Engineer: The target is 3-hydroxyacyl-ACP dehydratase from Fulvivirga.

Target sequence: MSMLKGNLYTLGKVVQPEVGHYMVNVSLNVDHDIFKGHFPQQPVLPGVCLLEILKEIISQETGKSWFMSEGVNIKYVKLVDPTKDAQLKFDILTKEVPKGLAATASTFLDNGEVNFKFKGLFELK

Starting minibinder: DDDDDDTITIELFLDPDDEEPVAEATVDKDGFLNFKLLKEADVLVGAQKIGNFLVITVLVRNPDTGELVPVLIAVIKLELFDDDDQ

Predicted structure:
Amino acid sequence: MSMLKGNLYTLGKVVQPEVGHYMVNVSLNVDHDIFKGHFPQQPVLPGVCLLEILKEIISQETGKSWFMSEGVNIKYVKLVDPTKDAQLKFDILTKEVPKGLAATASTFLDNGEVNFKFKGLFELK
Amino acid sequence: DDDDDDTITIELFLDPDDEEPVAEATVDKDGFLNFKLLKEADVLVGAQKIGNFLVITVLVRNPDTGELVPVLIAVIKLELFDDDDQ
Repeated sequence: MSMLKGNLYTLGKVVQPEVGHYMVNVSLNVDHDIFKGHFPQQPVLPGVCLLEILKEIISQETGKSWFMSEGVNIKYVKLVDPTKDAQLKFDILTKEVPKGLAATASTFLDNGEVNFKFKGLFELK
Repeated sequence: DDDDDDTITIELFLDPDDEEPVAEATVDKDGFLNFKLLKEADVLVGAQKIGNFLVITVLVRNPDTGELVPVLIAVIKLELFDDDDQ
């Protein structure tokens, strides 16, 4: 079972309006086995997958391998049912800090509502 | 009498012989998650409110395969009192 890019999700084109600001659409694979186990009566994208997708986007765009060392006031505002909301828009702001990369991110459902809010710190592996 | 009683604290130990956790997380009744690694580890912590349940998931990445492996899935029922969430 792999939750890697190209399996659970695919990335659209990453737009970088400014240095350290990334915007990208993420398409979920609604047939992925994770949704059969989480949960059989109501498929829900696990919140940890949003964190992993966020890390993978940041790693791709920076060309570096990161780990998430800190999360502050992380909020899963709405559940993502991939049969209803298979498209998510990630809006990511990063800032270099002495320990690594400080990041804030929001994700949006197709209807424009905020689904996920993140603030935290990524450090180099 | 203590608002901190509405906060769930999670300490993650990957080695039962350690006196200190590798990670610490808190989740309040509103679903805000705070997370901090105390040692370098590839660990993800998530908390989602699904109806009246708070679902807490802890995953550890296998460094050889890149697979995320669930090490904890906790489902906590939040239906304690209807108007007692101050």

Analyst: All the structures and binding effects here are computed predictions, not laboratory measurements.

Engineer: Say whether lysine in place of the binder's Leu33 raises binding.

Analyst: It doesn't; predicted binding falls sharply, so the starting design remains the running best. Leu33, in the binder's third strand, makes backbone hydrogen bonds with target Asn73 and Ile74 and rests its side chain against Ile74. With lysine, no reliable bound arrangement emerges. A charge probably sits poorly against that nonpolar surface, where it would have to shed water.

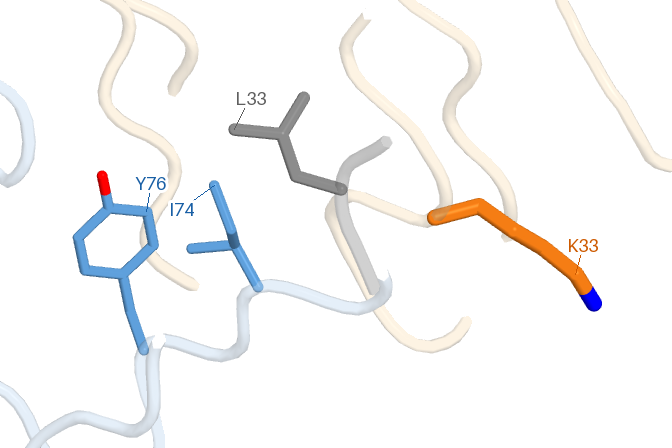
Lysine (orange) in place of binder Leu33 (gray), overlaid on the earlier design's pose, with target Ile74 and Tyr76 in blue. Each close-up shows one of several predicted models, with close polar atoms joined by dashes; a bond that most other predictions lack is treated as absent in the text.

Engineer: Before I put glutamate in place of binder Leu44 on the order sheet, does it hurt binding?

Analyst: Yes, predicted binding suffers badly, and the swap is dropped. This loop leucine lies against target Val48 and Glu52, whereas the glutamate design cannot be placed with confidence. The likely cost is twofold: a lost hydrophobic contact, and a negative charge brought close to another.

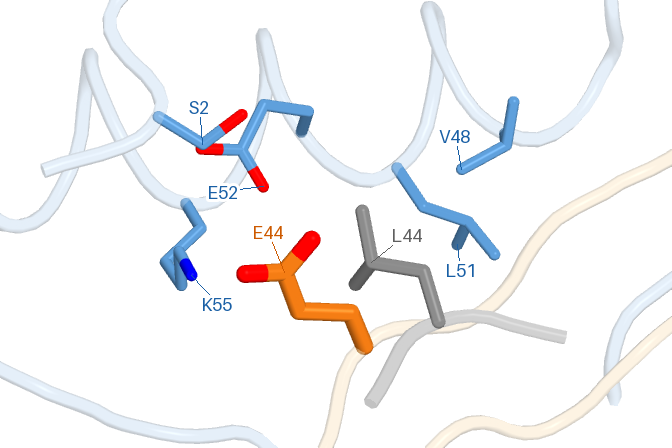
Glutamate in place of binder Leu44, with target Val48, Leu51, Glu52 and Lys55.

Engineer: What's the likely effect of glutamine in place of binder Leu33?

Analyst: Likely a large loss in binding, so leucine stays. The model no longer settles on a complex. Glutamine is neutral and could in principle make the same backbone bonds, which suggests that polarity, even without charge, is unwelcome beside target Ile74.

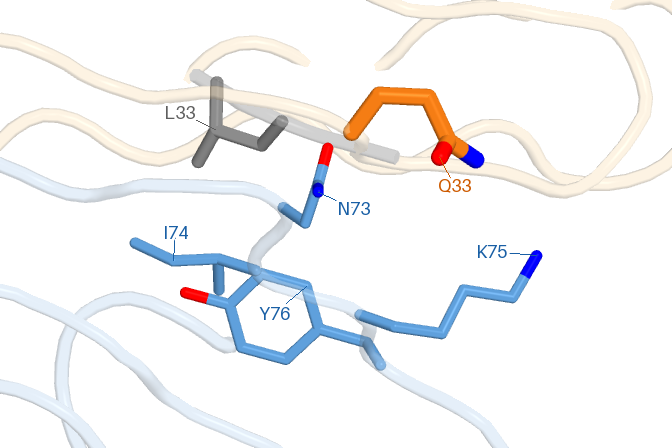
Glutamine in place of binder Leu33, overlaid on the earlier design's pose, with target Asn73, Ile74, Lys75 and Tyr76.

Engineer: Is the design with valine in place of binder Leu33 going to bind worse?

Analyst: No, it is predicted to bind better, and it becomes the running best. Valine keeps the backbone bonds to target Asn73 and Ile74, while its side chain meets Tyr76 instead of Ile74. Binder Phe35 also gains contact with target Met68, and binder Leu44 with target Leu51. Unlike lysine and glutamine, valine is nonpolar and branches next to the backbone, a shape that favors strands and may steady this pairing.

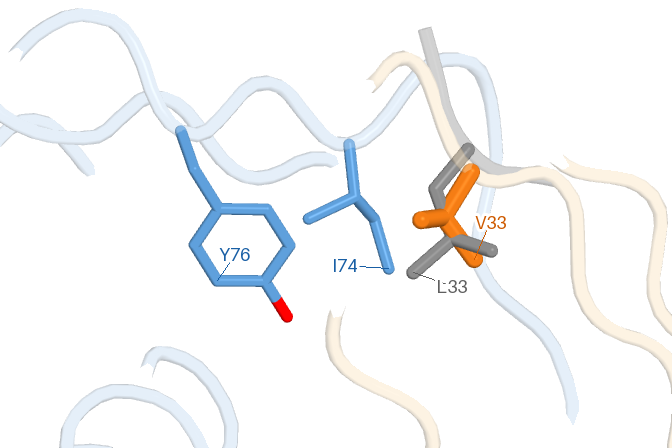
Valine in place of binder Leu33, with target Ile74 and Tyr76.

Engineer: Is arginine in place of binder Leu59 deleterious to binding?

Analyst: No, it is predicted to be neutral, and it isn't carried forward. Leu59, in the fifth strand, presses against target Val48, which arginine only grazes. Perhaps that contact is dispensable, or the long side chain can keep its charge in water.

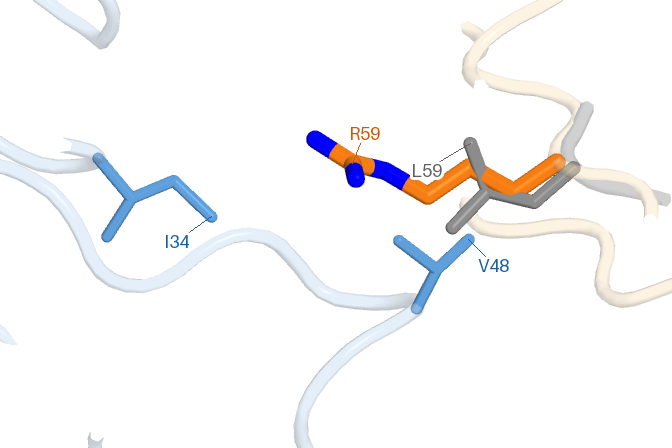
Arginine in place of binder Leu59, with target Ile34 and Val48.

Engineer: Real talk, is tyrosine in place of binder Lys36 bad news for binding?

Analyst: Yes, modelled binding suffers greatly, so lysine stays. Lys36, in the third strand, only brushes target Ser69 and Glu70, yet the tyrosine design has no dependable binding mode. Losing a positive charge near Glu70 or adding a bulky ring might matter, but such faint contacts don't explain so large a loss.

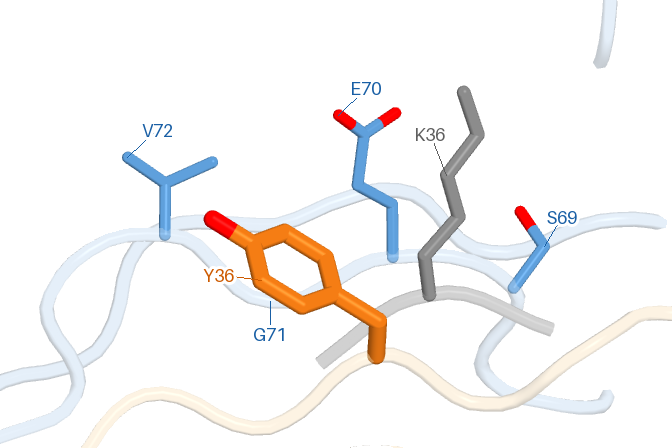
Tyrosine in place of binder Lys36, overlaid on the earlier design's pose, with target Ser69, Glu70, Gly71 and Val72.

Engineer: Does methionine in place of binder Gln48 raise binding?

Analyst: It doesn't; it lowers predicted binding a great deal and is discarded. Gln48, in the fourth strand, hydrogen-bonds to the backbone of target Leu45 and Gly47 and nestles among Pro46, Gly47, Tyr76 and Leu79. With methionine, the binder's placement becomes uncertain. Methionine is similar in size but lacks the amide, so it may leave those backbone groups without partners.

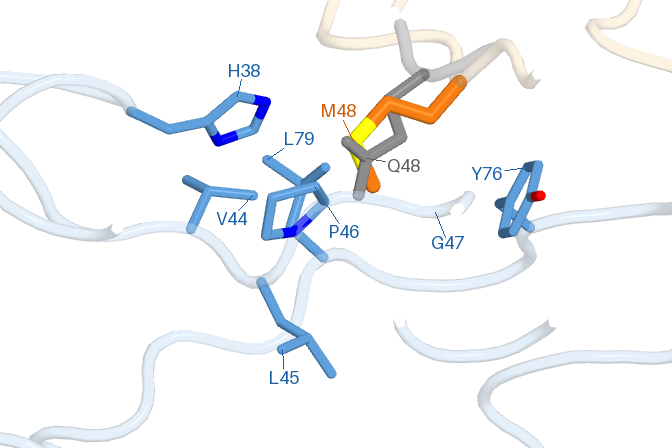
Methionine in place of binder Gln48, with target Leu45, Pro46, Gly47, Tyr76 and Leu79.

Engineer: Before I order leucine in place of binder Gly46, tell me: does it hurt binding?

Analyst: Yes, severely in the prediction, and glycine is retained. Gly46, also in the fourth strand, makes only glancing contact with target Val48 and Tyr76. The leucine design yields no convincing complex. Having no side chain plausibly lets the strand approach the target, and leucine may simply not fit.

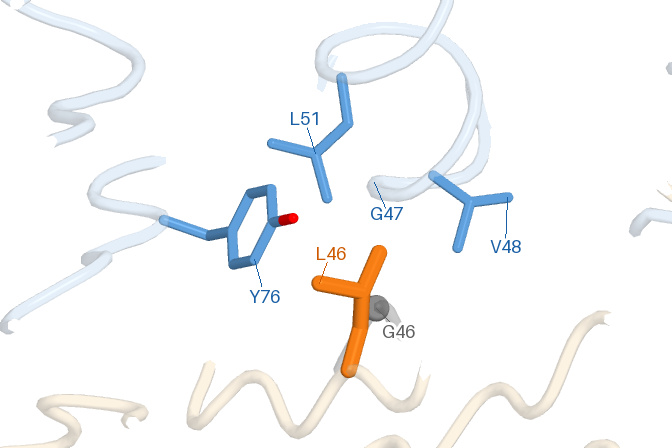
Leucine in place of binder Gly46, with target Gly47, Val48, Leu51 and Tyr76.

Engineer: What should I expect from glutamine in place of binder Leu37?

Analyst: Expect a loss in binding, which leaves the running best unchanged. Glutamine preserves this third-strand position's backbone bond with target Ser69 but gives up leucine's packing against Phe67 and Ser69. Binder Phe35 also loses contact with target Ser69, and binder Asp42 loses its salt bridges to target Lys55 and Lys125. New contacts, from binder Pro70 to target Ile34 and binder Ile73 to target His38 and Phe39, apparently don't compensate. The leucine probably anchors this end of the interface.

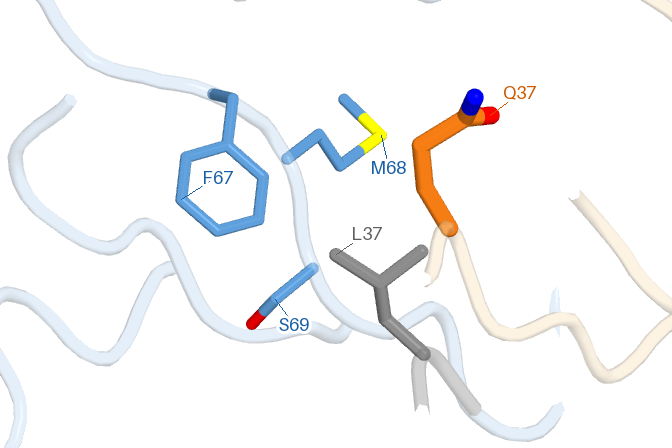
Glutamine in place of binder Leu37, with target Phe67, Met68 and Ser69.

Engineer: Will the design with glycine in place of binder Asp30 bind worse?

Analyst: Yes, far worse by prediction, so aspartate stays. Asp30 sits in a loop just before the third strand, and its backbone hydrogen-bonds to target Lys75. The glycine design has no well-defined position on the target. Glycine could offer the same backbone atoms, so the cause may be a floppier loop or the loss of negative charge near that lysine.

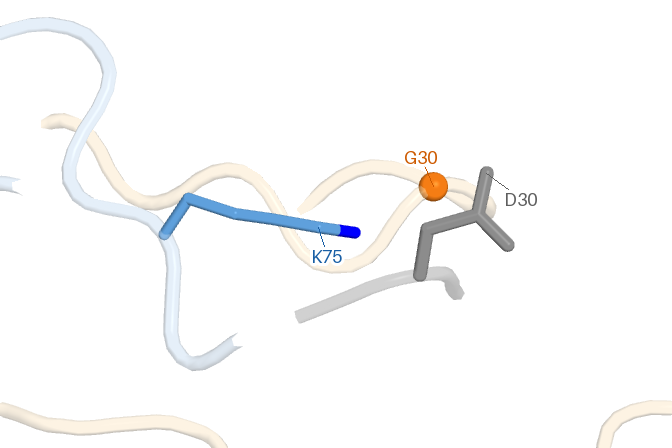
Glycine in place of binder Asp30, with target Lys75.

Engineer: Is arginine in place of binder Glu40 deleterious?

Analyst: No; it is predicted to be advantageous, and it joins Val33 in the running best. Both residues lean on target Phe67 from a binder loop, but arginine also lies against target Lys125 and hydrogen-bonds to the backbone of Leu124 and Lys125. Binder Asp42 gains contact with target Phe67 too. Arginine's reach and hydrogen-bond donors seem to suit the end of the target chain.

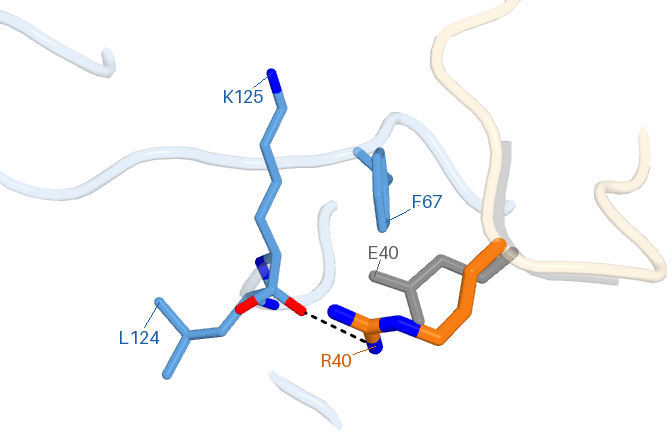
Arginine in place of binder Glu40, with target Phe67, Leu124 and Lys125.

Engineer: Is serine in place of binder Asn34 bad news?

Analyst: Yes, computed binding suffers, and asparagine is kept. Either residue hydrogen-bonds from the third strand to the backbone of target Asn73, so the differences lie elsewhere. Binder Val45 loses a backbone hydrogen bond to target Tyr76, binder Phe35 trades target Ser69 for Gly71 and Ile74, and binder Leu44 picks up target Met68. That suggests a less favorable seating, though no single contact clearly explains the loss.

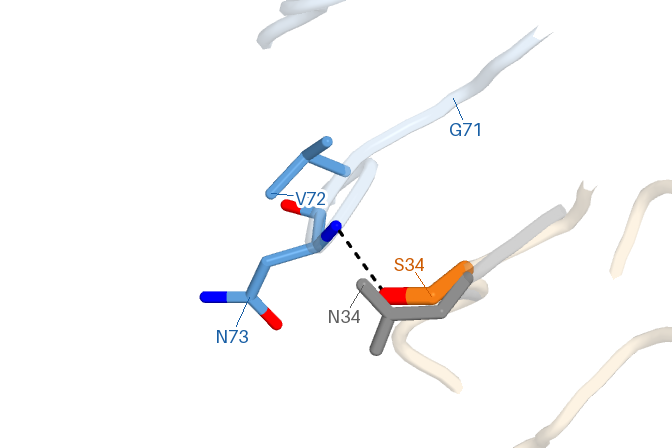
Serine in place of binder Asn34, with target Gly71, Val72 and Asn73.

Engineer: Say whether glutamate in place of binder Phe32 raises binding.

Analyst: It doesn't; it lowers predicted binding, so phenylalanine stays. Both side chains lie against target Asn73 and Lys75 from the third strand, and glutamate forms no salt bridge with the lysine. A broad aromatic ring probably covers the hydrocarbon part of that lysine better than a small charged group does.

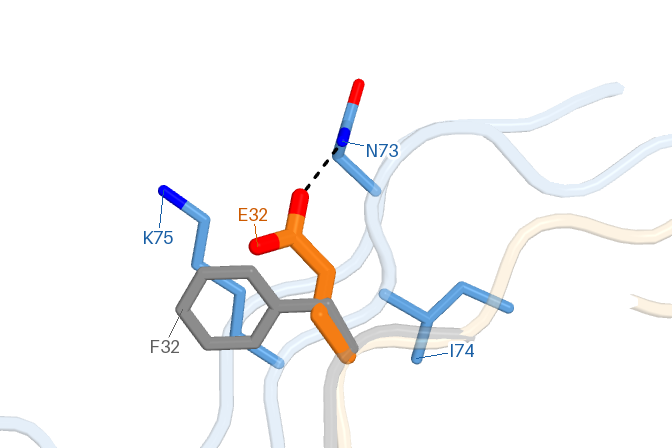
Glutamate in place of binder Phe32, with target Asn73, Ile74 and Lys75.

Engineer: Before threonine in place of binder Val58 goes on the order sheet, does it hurt binding?

Analyst: No, it is actually predicted to help, and the running best now carries Val33, Arg40 and Thr58. Val58, in the fifth strand, has no lasting target contact, and threonine merely skims target Val48. Elsewhere, binder Leu37 and Leu44 gain contact with target Met68, and binder Asp42 with target Lys125. Binder Arg40 lets go of that lysine, and binder Phe35 of target Ser69. Threonine keeps valine's branched shape while adding a hydroxyl, and the benefit may come indirectly, through closer packing around target Met68.

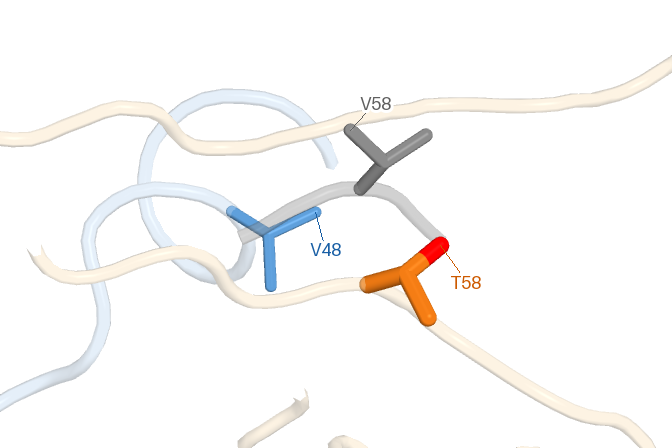
Threonine in place of binder Val58, with target Val48.

Engineer: What's the likely effect of glutamate in place of binder Leu80?

Analyst: Likely a loss in binding, so the swap is left out. Neither residue at this loop position steadily touches the target. Even so, binder Leu68 loses contact with target Met3 and Leu4, and binder Leu72 with target His38. Leu80 might support the sixth strand, which holds both binder residues, but the contacts don't establish that.

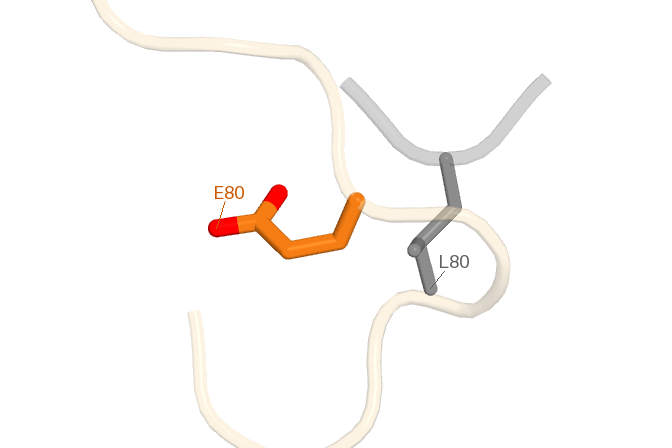
Glutamate in place of binder Leu80, with no target residue near enough to draw.

Engineer: Is the design with serine in place of binder Thr7 going to bind worse?

Analyst: No, about equally by prediction, and the running best stands. Neither version of this loop residue makes a stable target contact, and both are small and carry a hydroxyl. Binder Leu37 loses its contact with target Met68, without evident cost.

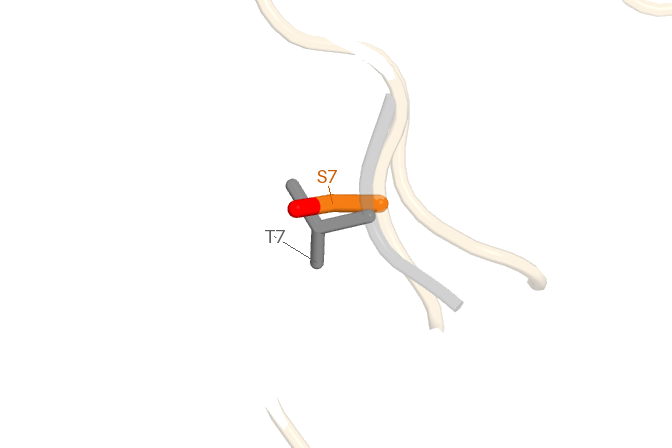
Serine in place of binder Thr7, with no target residue near enough to draw.

Engineer: Is valine in place of binder Ala41 deleterious to binding?

Analyst: No, it is modelled as neutral, and alanine stays. Both only graze target Phe67 from the loop, so the extra bulk seems to find nothing to fill. Binder Leu37 loses contact with target Met68, and binder Leu68 its backbone bond with target Met1, suggesting that neither contact is essential.

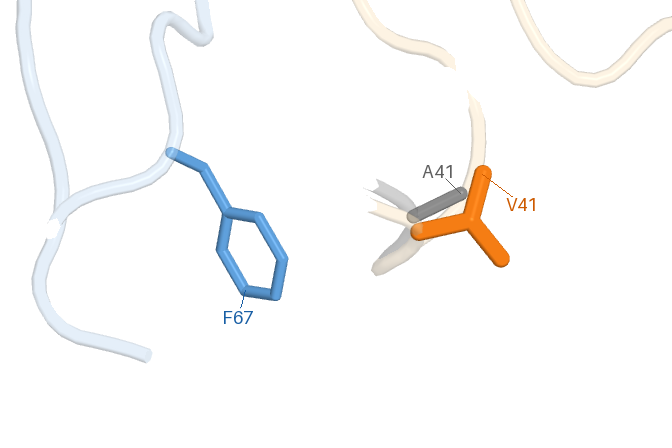
Valine in place of binder Ala41, with target Phe67.

Engineer: Real talk, is isoleucine in place of binder Val45 bad news?

Analyst: No, the prediction is neutral news, and valine is retained. Either loop residue makes only light contact with target Val48 and Leu51. Isoleucine has the same branched, nonpolar character, and its extra carbon adds no firm contact.

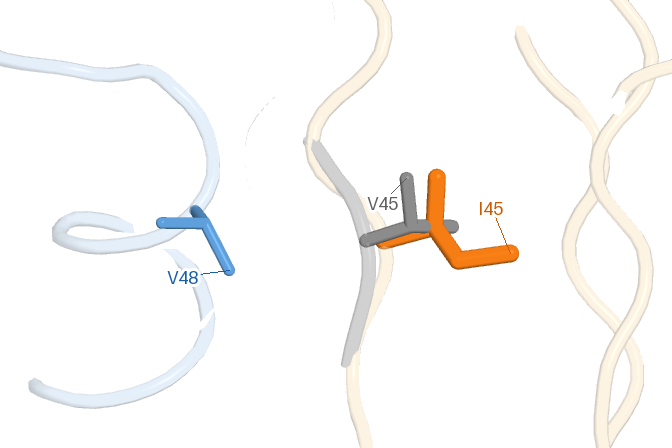
Isoleucine in place of binder Val45, with target Val48.

Engineer: Does histidine in place of binder Arg61 raise binding?

Analyst: It doesn't; predicted binding is flat, so arginine stays. Arg61, in the fifth strand, hydrogen-bonds to the backbone of target Ser2, which the shorter histidine hardly reaches. Binder Leu68 gains contact with that serine, while binder Pro70 loses target Leu4. The contacts near the start of the target chain appear able to rearrange at little cost.

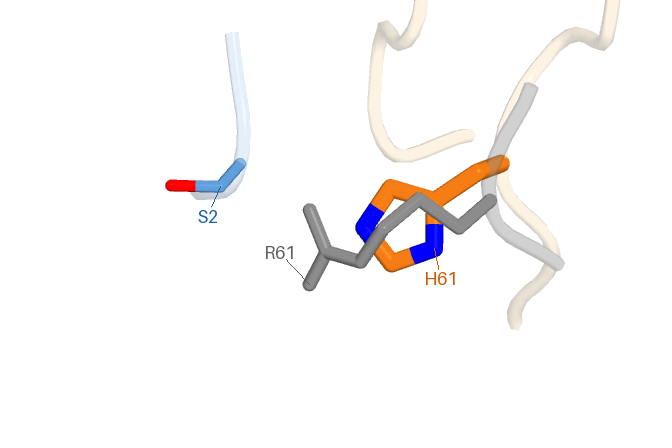
Histidine in place of binder Arg61, with target Ser2.

Engineer: Which design is best overall?

Analyst: The one with valine in place of Leu33, arginine in place of Glu40 and threonine in place of Val58. It is predicted to bind far better than the starting design, and its interface is modelled with confidence.

Final sequence: DDDDDDTITIELFLDPDDEEPVAEATVDKDGFVNFKLLKRADVLVGAQKIGNFLVITTLVRNPDTGELVPVLIAVIKLELFDDDDQ

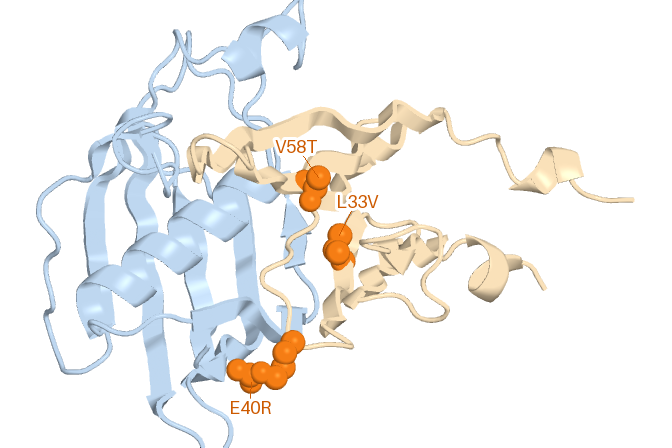
The whole final complex, with the target in pale blue, the binder in pale orange and the side chains of binder Val33, Arg40 and Thr58 as orange spheres.

Engineer: So what does this target want from a binder?

Analyst: The predictions favor a strand that pairs backbone to backbone with the target between Ser69 and Ile74. Binder Val33, Phe35 and Leu37 supply those bonds. Position 33 does best with a compact, branched, nonpolar side chain, and position 37 with a hydrophobic one against target Phe67 and Met68. Around them, the binder fares better with aspartate at 30, an aromatic ring at 32, asparagine at 34 and lysine at 36, though each is compared with only one alternative.

In the following binder loop, they favor arginine at 40 beside target Phe67, and a hydrophobic residue at 44 against target Leu51 and Met68. Binder Asp42 forms modelled salt bridges with target Lys55 and Lys125, but no swap tests it. Further along the binder, they favor glycine at 46, threonine at 58 and glutamine at 48, even though that glutamine retains only its contact with target Tyr76 in the final model.

They argue against polar side chains at binder positions 33 and 37, negative charge at 32 and 44, bulk at 46, tyrosine at 36, methionine at 48 and glycine at 30. Positions 7, 41, 45, 59 and 61 tolerate the swaps tried without gaining from them. Lack of contact doesn't make a position safe to change, however: the predictions favor leucine over glutamate at binder position 80, away from the interface.